# A nanobody on the helical face of a RelE family toxin

The starting design is a nanobody that rests all three binding loops, CDR1 to CDR3, against a largely helical face of its target, a type II toxin-antitoxin RelE family toxin from Paenibacillus.

Target sequence: MFTIEFVSKRVEKEMNGFRKEEIITIQNVLEILTNNPRPLHLDYGSVNRCSEVKRIKAKRIRMFYTIDDKKGIIYIGKIDNRDSHCYGKNIRTWFTAS

Starting nanobody: QVQLQESGGGLVQAGGSLRLSCAASERIFRLHAMGWFRQAPGREREFLAQILTIIGYPYYAESVKDRTTISRDNAKNTVYLEMNNLNADDTGIYFCAATNLALSDNEEEYKYWGQGTQVTVSS

A model of the two together, with the target as the first chain:
């Protein structure tokens, strides 16, 4: 069983902009992650050139996170809807202190 | 034996505010959706608010959303309800409840319930 942590309050506050349908999708994915941080039955993979960062696509939602297996913690670095752009080298900066 | 425990009830003057707390066991808090209901004498239990505790997302009944705030403290496995501008119609027993269903206002979908705390609004 894994605990979910957001890397900063910024990620939590940005949820206020999502539609209710998207909030439900985010909740459902996060619940799956608490039991299985590598859910092969979902649209799941590692980020290219940043393999410690995992990505899940669910409907319009993209979620980016890292896994600390030793502590049993999942760190959510970004949650975004699908009108997003290329993430490139900015991905690592999501997981550094704000 | 109590898996959900409400506190903070009591006598409040009309126009005042209430602030309730609900402490949950870790297992119940990990259902990730916590709600508040109330029951006035002789009436059916009514939904007030839910919070999705992982993301901190609040969901309110339309009738109370302008004067109600739900919040949580994940470190304490606790959720809170604050309601302002109380009147006599707010008198009742306030219940904390837990579910795994996001954005649910249907009491039948809540799996665990506290014993309730009495709130009485005096004139």
């Amino acid at each position: 069983m894994f605990t979910i942590e957001f890397v900063s309050k910024r990620v939590e506050k940005e949820m206020n902009g999502f539609r209710k349908e998207e909030i439900i999708t985010i909740q459902n994915v996060l619940e799956i992650l608490t039991n299985n941080p590598r859910p092969l039955h979902l649209d799941y993979g590692s980020v290219n050139r940043c393999s410690e960062v995992k990505r899940i696509k669910a409907k319009r939602i993209r979620m980016f996170y890292t896994i600390d297996d030793k502590k049993g913690i999942i760190y959510i670095g970004k949650i975004d809807n699908r009108d997003s752009h290329c993430y490139g080298k900015n991905i690592r900066t999501w997981f550094t202190a704000s | 034996q109590v898996q959900l425990q409400e506190s903070g009830g009591g006598l409040v003057q009309a126009g005042g505010s209430l602030r309730l707390s609900c402490a949950a066991s870790e297992r119940i808090f990990r259902l990730h959706a916590m709600g508040w209901f109330r029951q006035a004498p002789g009436r059916e239990r009514e939904f007030l608010a839910q919070i999705l505790t992982i993301i901190g997302y609040p969901y309110y009944a339309e009738s109370v959303k302008d004067r109600t705030t739900i919040s949580r403290d994940n470190a304490k496995n606790t959720v809170y309800l604050e309601m302002n501008n109380l009147n006599a119609d707010d008198t009742g027993i306030y219940f904390c409840a837990a579910t795994n269903l996001a954005l649910s206002d249907n009491e039948e979908e809540y799996k665990y319930w506290g014993q309730g705390t009495q709130v009485t609004v005096s004139s």

Residues are numbered sequentially along each chain, not by an antibody scheme. In CDR1, Arg30 lies against target Met1. In CDR2, Leu52 meets target Gln27, Tyr57 meets target Ile23, and Ile54 and Ile55 together cover target Ile4, Phe6 and Leu30. In CDR3, Ala102 touches target Gln27, and Leu103 target Lys20 and Ile24.

All structures and binding outcomes here come from computation, and none from measurement. Each step swaps nanobody residues in the working design, the best so far, and is judged against it.

## The helical face and its flanks

Step 1 changes Tyr57 to Phe and Tyr59 to Gly in CDR2. The former rests on target Ile23, while the latter grazes target Lys20. The predicted effect is negative, and no reliable pose emerges. Glycine may loosen the backbone, though the swaps cannot be judged separately.

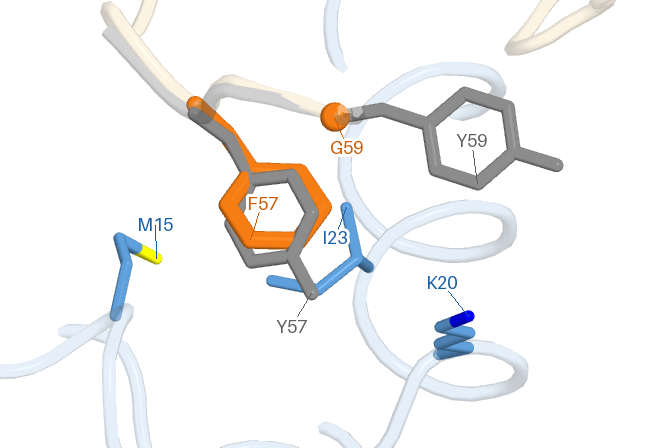
Tyr57 to Phe and Tyr59 to Gly, overlaid on the earlier pose near target Met15, Lys20 and Ile23, with old side chains gray, new ones orange and target residues blue. Only one of the repeated predictions is pictured each time, with dashes for its possible hydrogen bonds; the text counts only contacts that most of the models share.

Step 2 swaps Leu103 to Phe, over target Lys20 and Ile24, and Glu107 to Pro, which has no lasting contact. The predicted effect is neutral. The ring also reaches target Ile23, and backbone hydrogen bonds to target Gln27 appear, but Leu52 and Ile54 each lose a contact. Gains and losses may cancel, and neither swap is kept.

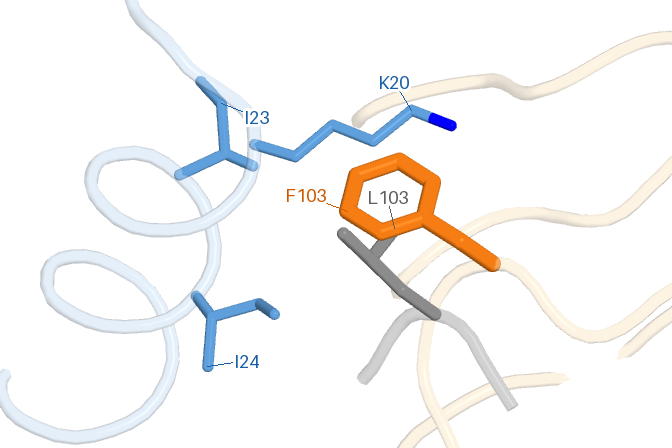
Leu103 to Phe beside target Lys20, Ile23 and Ile24.

Step 3 makes Leu31 to Arg, His32 to Ser and Ala102 to Lys. Leu31 brushes target Glu31, His32 brushes target Gln27, Glu31 and Thr34, and Ala102 sits on target Gln27. The predicted effect is strongly negative. With the pose uncertain, contacts offer no explanation.

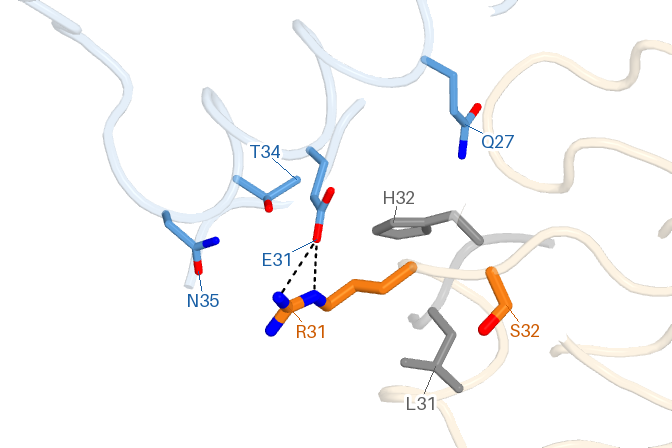
Leu31 to Arg and His32 to Ser near target Gln27, Glu31 and Thr34.

Step 4 repeats His32 to Ser and Ala102 to Lys, both near target Gln27, with Leu103 to Phe over target Lys20 and Ile24. The predicted effect is positive, and this becomes the working design.

Ser32 hydrogen-bonds to target Glu31 and, through its backbone, to target Gln27. Lys102 lies along target Ile24 and Gln27, hydrogen-bonds to target Asn28 and forms a salt bridge with target Glu31. Phe103 adds target Ile23, and the Ile55 backbone bonds to target Gln27. Lysine seems suited to crossing a greasy surface toward an acid, but given steps 2 and 3, the credit belongs to the combination.

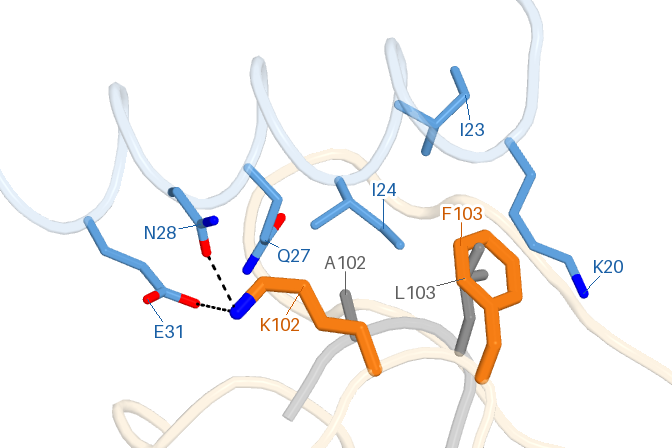
Ala102 to Lys and Leu103 to Phe against target Lys20, Ile23, Ile24, Gln27, Asn28 and Glu31.

## Around target Ile23, Gln27 and Glu31

Step 5 takes Arg30 to Ser, at target Met1, and Tyr57 to Lys, at target Ile23. A large negative effect is predicted, with no dependable pose. A charged lysine may be a poor replacement for a ring on a hydrophobic surface.

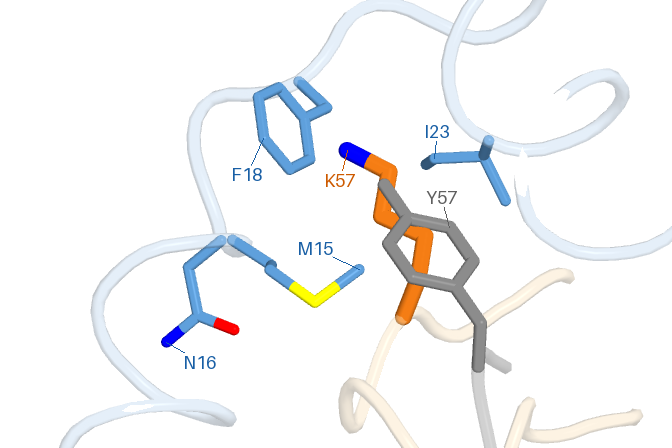
Tyr57 to Lys near target Met15, Phe18 and Ile23.

Step 6 brings Ser32 to Asn, Leu52 to Phe and Phe103 to His. Ser32 bonds to target Gln27 and Glu31, Leu52 leans on target Gln27, and Phe103 covers target Lys20, Ile23 and Ile24. The predicted effect is sharply negative, and placement becomes uncertain. Crowding around target Gln27, or a more polar ring at 103, could be responsible.

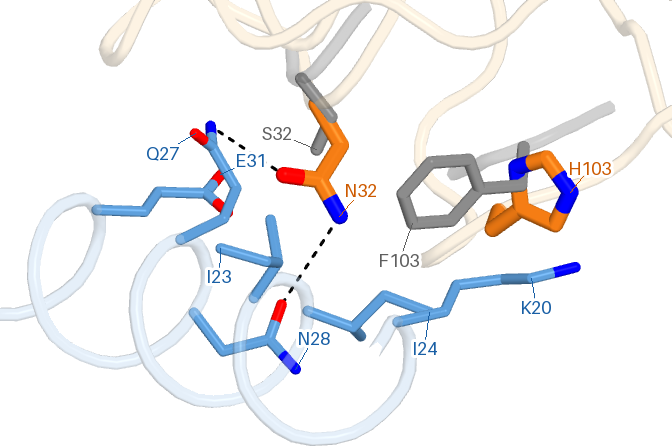
Ser32 to Asn and Phe103 to His near target Ile23, Ile24, Gln27 and Glu31.

In step 7, Leu31 to Tyr alters a residue without steady contact, Ser32 to Trp the partner of target Gln27 and Glu31, and Phe103 to Asn the cover of the target's isoleucine pair. The prediction is heavily negative and yields no trustworthy pose. Tryptophan may not fit, and asparagine offers little hydrophobic surface.

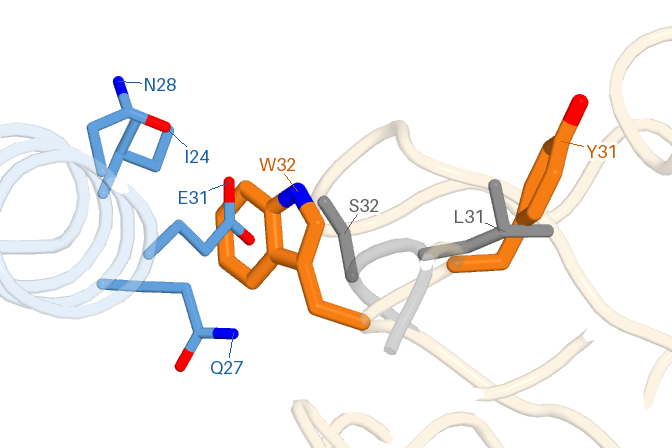
Ser32 to Trp and Leu31 to Tyr, overlaid on the earlier pose near target Gln27, Asn28 and Glu31.

Step 8 changes both polar partners of target Glu31, Ser32 to Asp and Lys102 to Leu, along with Phe103 to Asn over target Ile23 and Ile24. The predicted effect is strongly negative, with the pose unresolved. Removing a positive charge while adding a negative one beside a glutamate is plausibly costly.

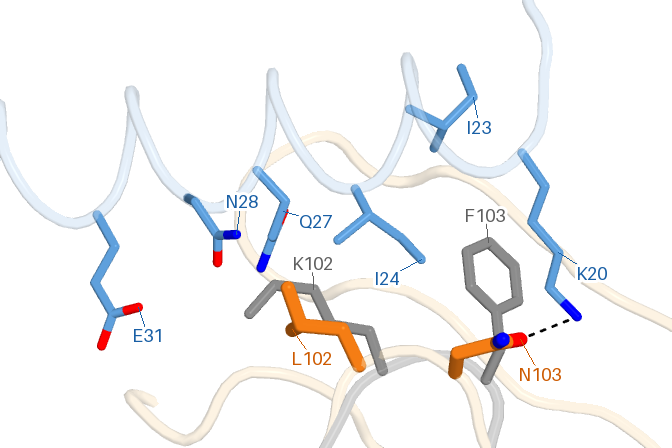
Lys102 to Leu and Phe103 to Asn near target Ile23, Ile24, Asn28 and Glu31.

## The hydrophobic surfaces and the target's N-terminus

Step 9 combines Arg30 to Phe at target Met1, Tyr57 to Val at target Ile23, and Ile54 to Leu amid target Ile4, Gln27, Leu30 and Glu31. The predicted effect is negative by a wide margin. Phe30 only skims target Met1, and Leu54 misses target Ile4. Val57 and now Ile55 touch target Ile23, but Ile55 loses its backbone bond to target Gln27. Shape apparently matters as well as hydrophobicity.

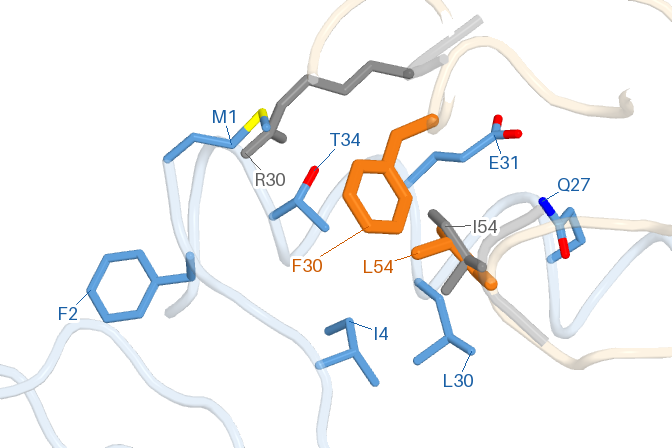
Ile54 to Leu and Arg30 to Phe near target Met1, Ile4, Gln27 and Leu30.

Step 10 tries Arg30 to Lys at target Met1, with Tyr57 to Leu and Phe103 to Ile, both bordering target Ile23. The predicted effect is very negative, and no convincing pose is found. Losing two rings together may leave that isoleucine poorly covered.

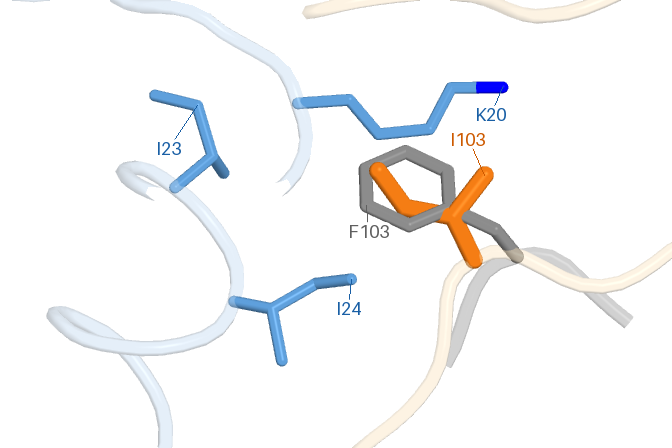
Phe103 to Ile beside target Lys20, Ile23 and Ile24.

Step 11 swaps Arg30 to Gly at target Met1, Leu31 to Ser outside the steady contacts, and Lys102 to Pro at the salt bridge to target Glu31. A negative effect is predicted. Gly30 loses its contact, Ser31 merely grazes target Glu31, and Pro102 retains only target Ile24. Ser32 also loses its bond to target Glu31, so the dismantled polar network probably contributes.

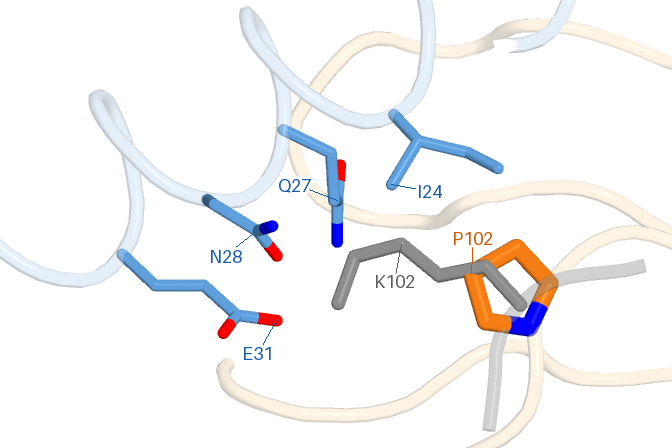
Lys102 to Pro near target Ile24, Gln27, Asn28 and Glu31.

Step 12 makes Leu52 to Met on target Gln27, plus Tyr57 to Leu and Phe103 to Leu around target Ile23. The predicted effect is deeply negative, leaving the pose in doubt. Leucine serves at 103 in the starting design, so the other swaps or the paired loss of rings seem likelier causes.

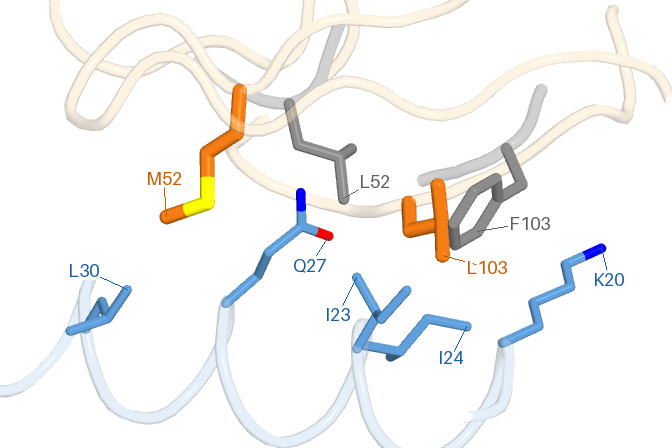
Phe103 to Leu and Leu52 to Met near target Ile23, Ile24 and Gln27.

Step 13 pairs Phe29 to Val, a CDR1 position without steady contact, with Tyr57 to Phe on target Ile23. The predicted effect is positive, and both swaps enter the working design. Val29 reaches target Met1, which may help, while Phe57 keeps the contact with target Ile23. The hydroxyl at 57 appears dispensable, pointing toward Gly59 as the difficulty in step 1.

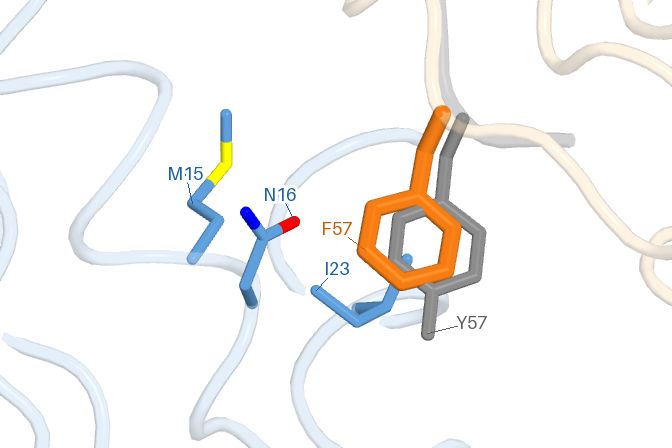
Tyr57 to Phe near target Met15, Asn16 and Ile23.

Step 14 changes Val29 to Met, at target Met1, and Phe103 to Tyr, over target Lys20, Ile23 and Ile24. The prediction turns strongly negative. Met29 makes no lasting contact, and Tyr103 holds only target Lys20. The added hydroxyl may pull the ring away from the isoleucines.

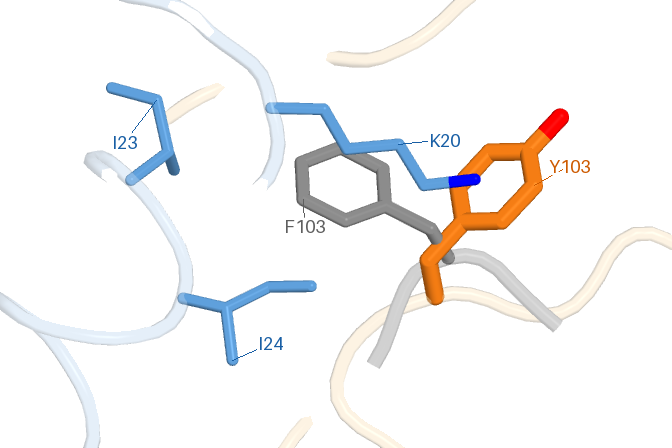
Phe103 to Tyr beside target Lys20, Ile23 and Ile24.

## CDR2 and the rim

Step 15 introduces Arg30 to Phe at target Met1, Ser32 to Glu at target Gln27 and Glu31, and Ile55 to Tyr. Ile55 nestles against target Phe6 and Met15, its backbone bonded to target Gln27. The predicted effect is large and negative, without a credible pose. Charge repulsion at 32 and excess bulk at 55 are both possible.

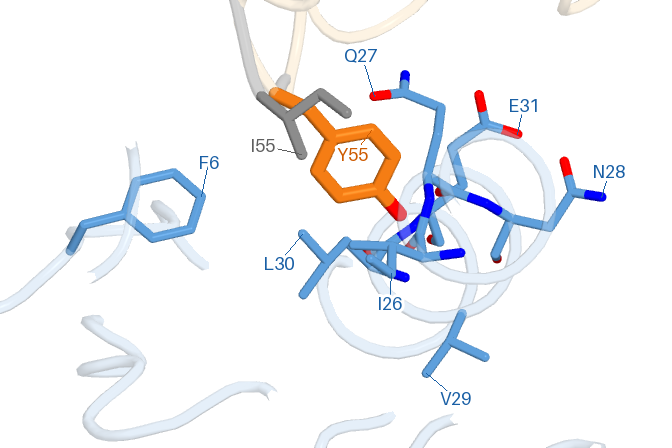
Ile55 to Tyr, overlaid on the earlier pose near target Phe6, Ile26, Gln27 and Leu30.

Step 16 swaps Arg30 to Gln at target Met1, Leu52 to Glu on target Gln27, and Thr53 to Ala, which just brushes that glutamine. Again the predicted effect is strongly negative and the placement unsure. Burying a charge at 52 could be unfavorable.

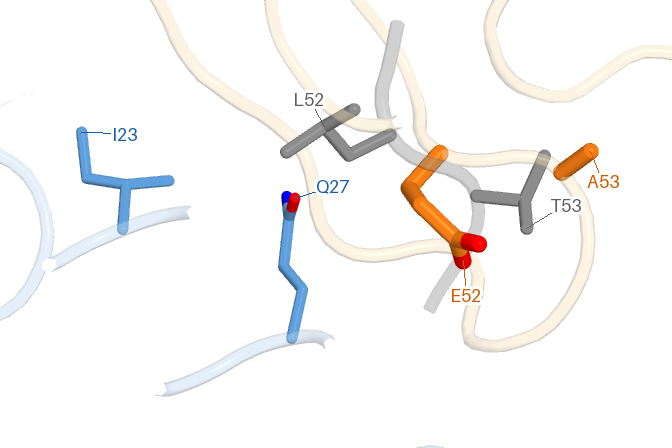
Leu52 to Glu and Thr53 to Ala near target Ile23 and Gln27.

Step 17 reverts Val29 to Phe at target Met1, and adds Tyr59 to Trp, which grazes target Lys20, and Phe103 to Val over target Lys20, Ile23 and Ile24. The predicted effect is severely negative, and no firm pose results. Valine may be too short to span that patch.

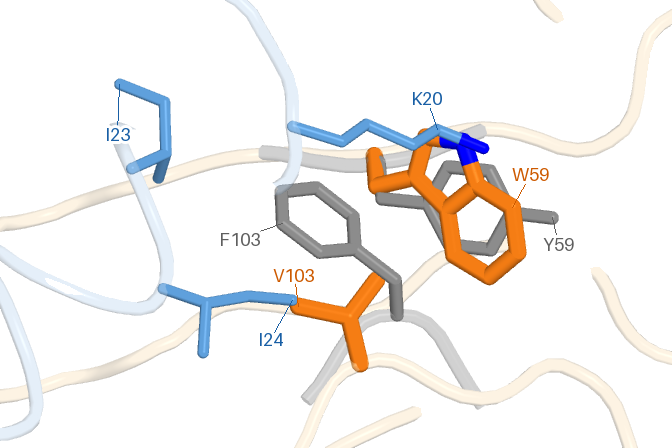
Phe103 to Val and Tyr59 to Trp, overlaid on the earlier pose near target Lys20, Ile23 and Ile24.

Step 18 returns Phe57 to Tyr on target Ile23 and changes two residues lacking steady contacts, Leu31 to Arg and Asn106 to Arg. The predicted effect is positive, and all three are carried forward. Tyr57 still meets target Ile23 and neither arginine engages the target steadily, so contacts do not explain the gain. Arg31, also present in step 3, is evidently tolerated in this setting.

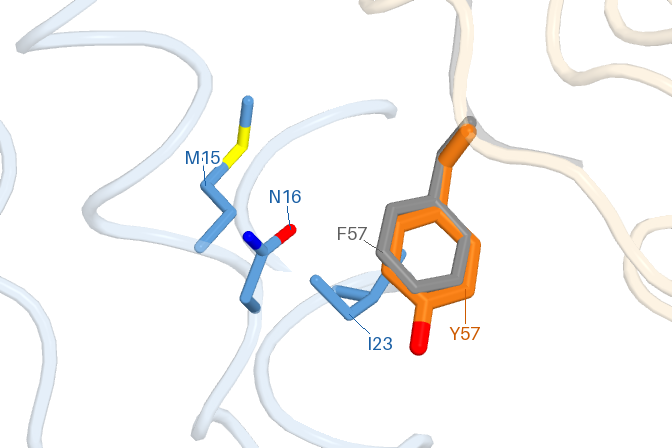
Phe57 to Tyr near target Met15, Asn16 and Ile23.

Step 19 makes Ser32 to Arg, Ile54 to Phe and Ile55 to Gly. Ser32 bonds to target Gln27 and Glu31, while the isoleucines cover target Ile4, Phe6, Met15 and Leu30. The predicted effect is strongly negative. The nanobody shifts: Arg32 pairs with target Glu12, Phe54 moves onto target Phe6, Met15 and Ile23, and Gly55 makes only glancing contacts. Val29 leaves target Met1 and Lys102 loses its salt bridge, losses that seem to outweigh the new contacts.

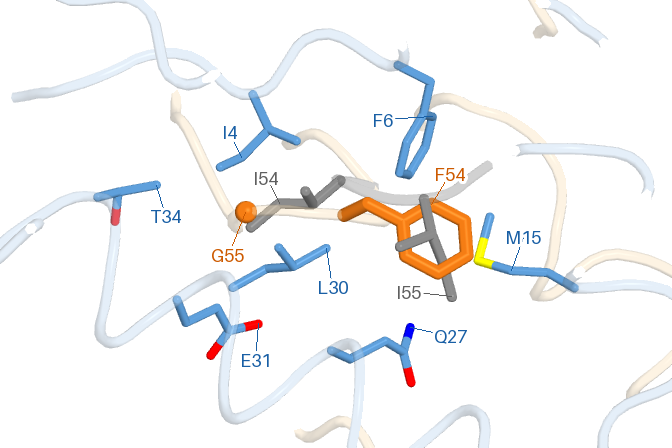
Ile54 to Phe and Ile55 to Gly near target Ile4, Phe6, Met15, Gln27 and Leu30.

## The assembled interface

The best design is that of step 18, with a confidently modelled interface and a large positive predicted effect relative to the start. Its new residues are Val29, Arg31, Ser32, Lys102, Phe103 and Arg106.

Final nanobody: QVQLQESGGGLVQAGGSLRLSCAASERIVRRSAMGWFRQAPGREREFLAQILTIIGYPYYAESVKDRTTISRDNAKNTVYLEMNNLNADDTGIYFCAATNLKFSDREEEYKYWGQGTQVTVSS

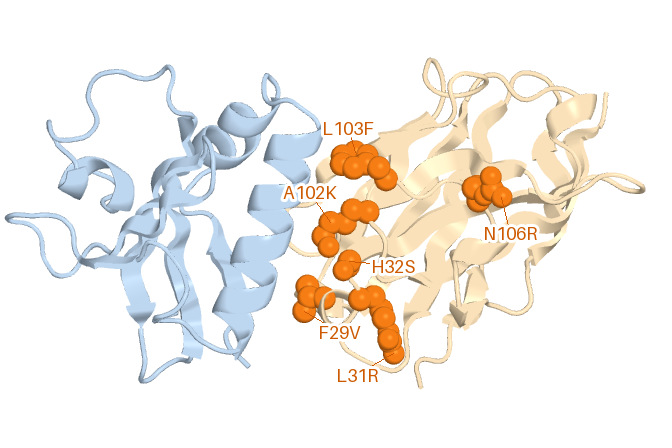
The final complex, with the target pale blue, the nanobody pale orange and side chains that differ from the start as orange spheres.

The predictions favor a polar center surrounded by closely fitted hydrophobic contacts. At the center, a small Ser32 and a long, positive Lys102 share target Glu31, while the backbones of Ser32 and Ile55 bond to target Gln27 and Leu52 rests against it. Branched isoleucines at 54 and 55 cover target Ile4, Phe6, Met15 and Leu30. Phe or Tyr at 57 meets target Ile23, Phe103 spans target Lys20, Ile23 and Ile24, and Val29 and Arg30 lie against target Met1.

The predictions disfavor acidic or bulky residues at 32, loss of the lysine at 102, nonaromatic residues at 57, polar or β-branched residues at 103, and replacement of Arg30, Leu52 or the CDR2 isoleucines. Because every step combines swaps, these preferences describe residues working together more securely than any one alone.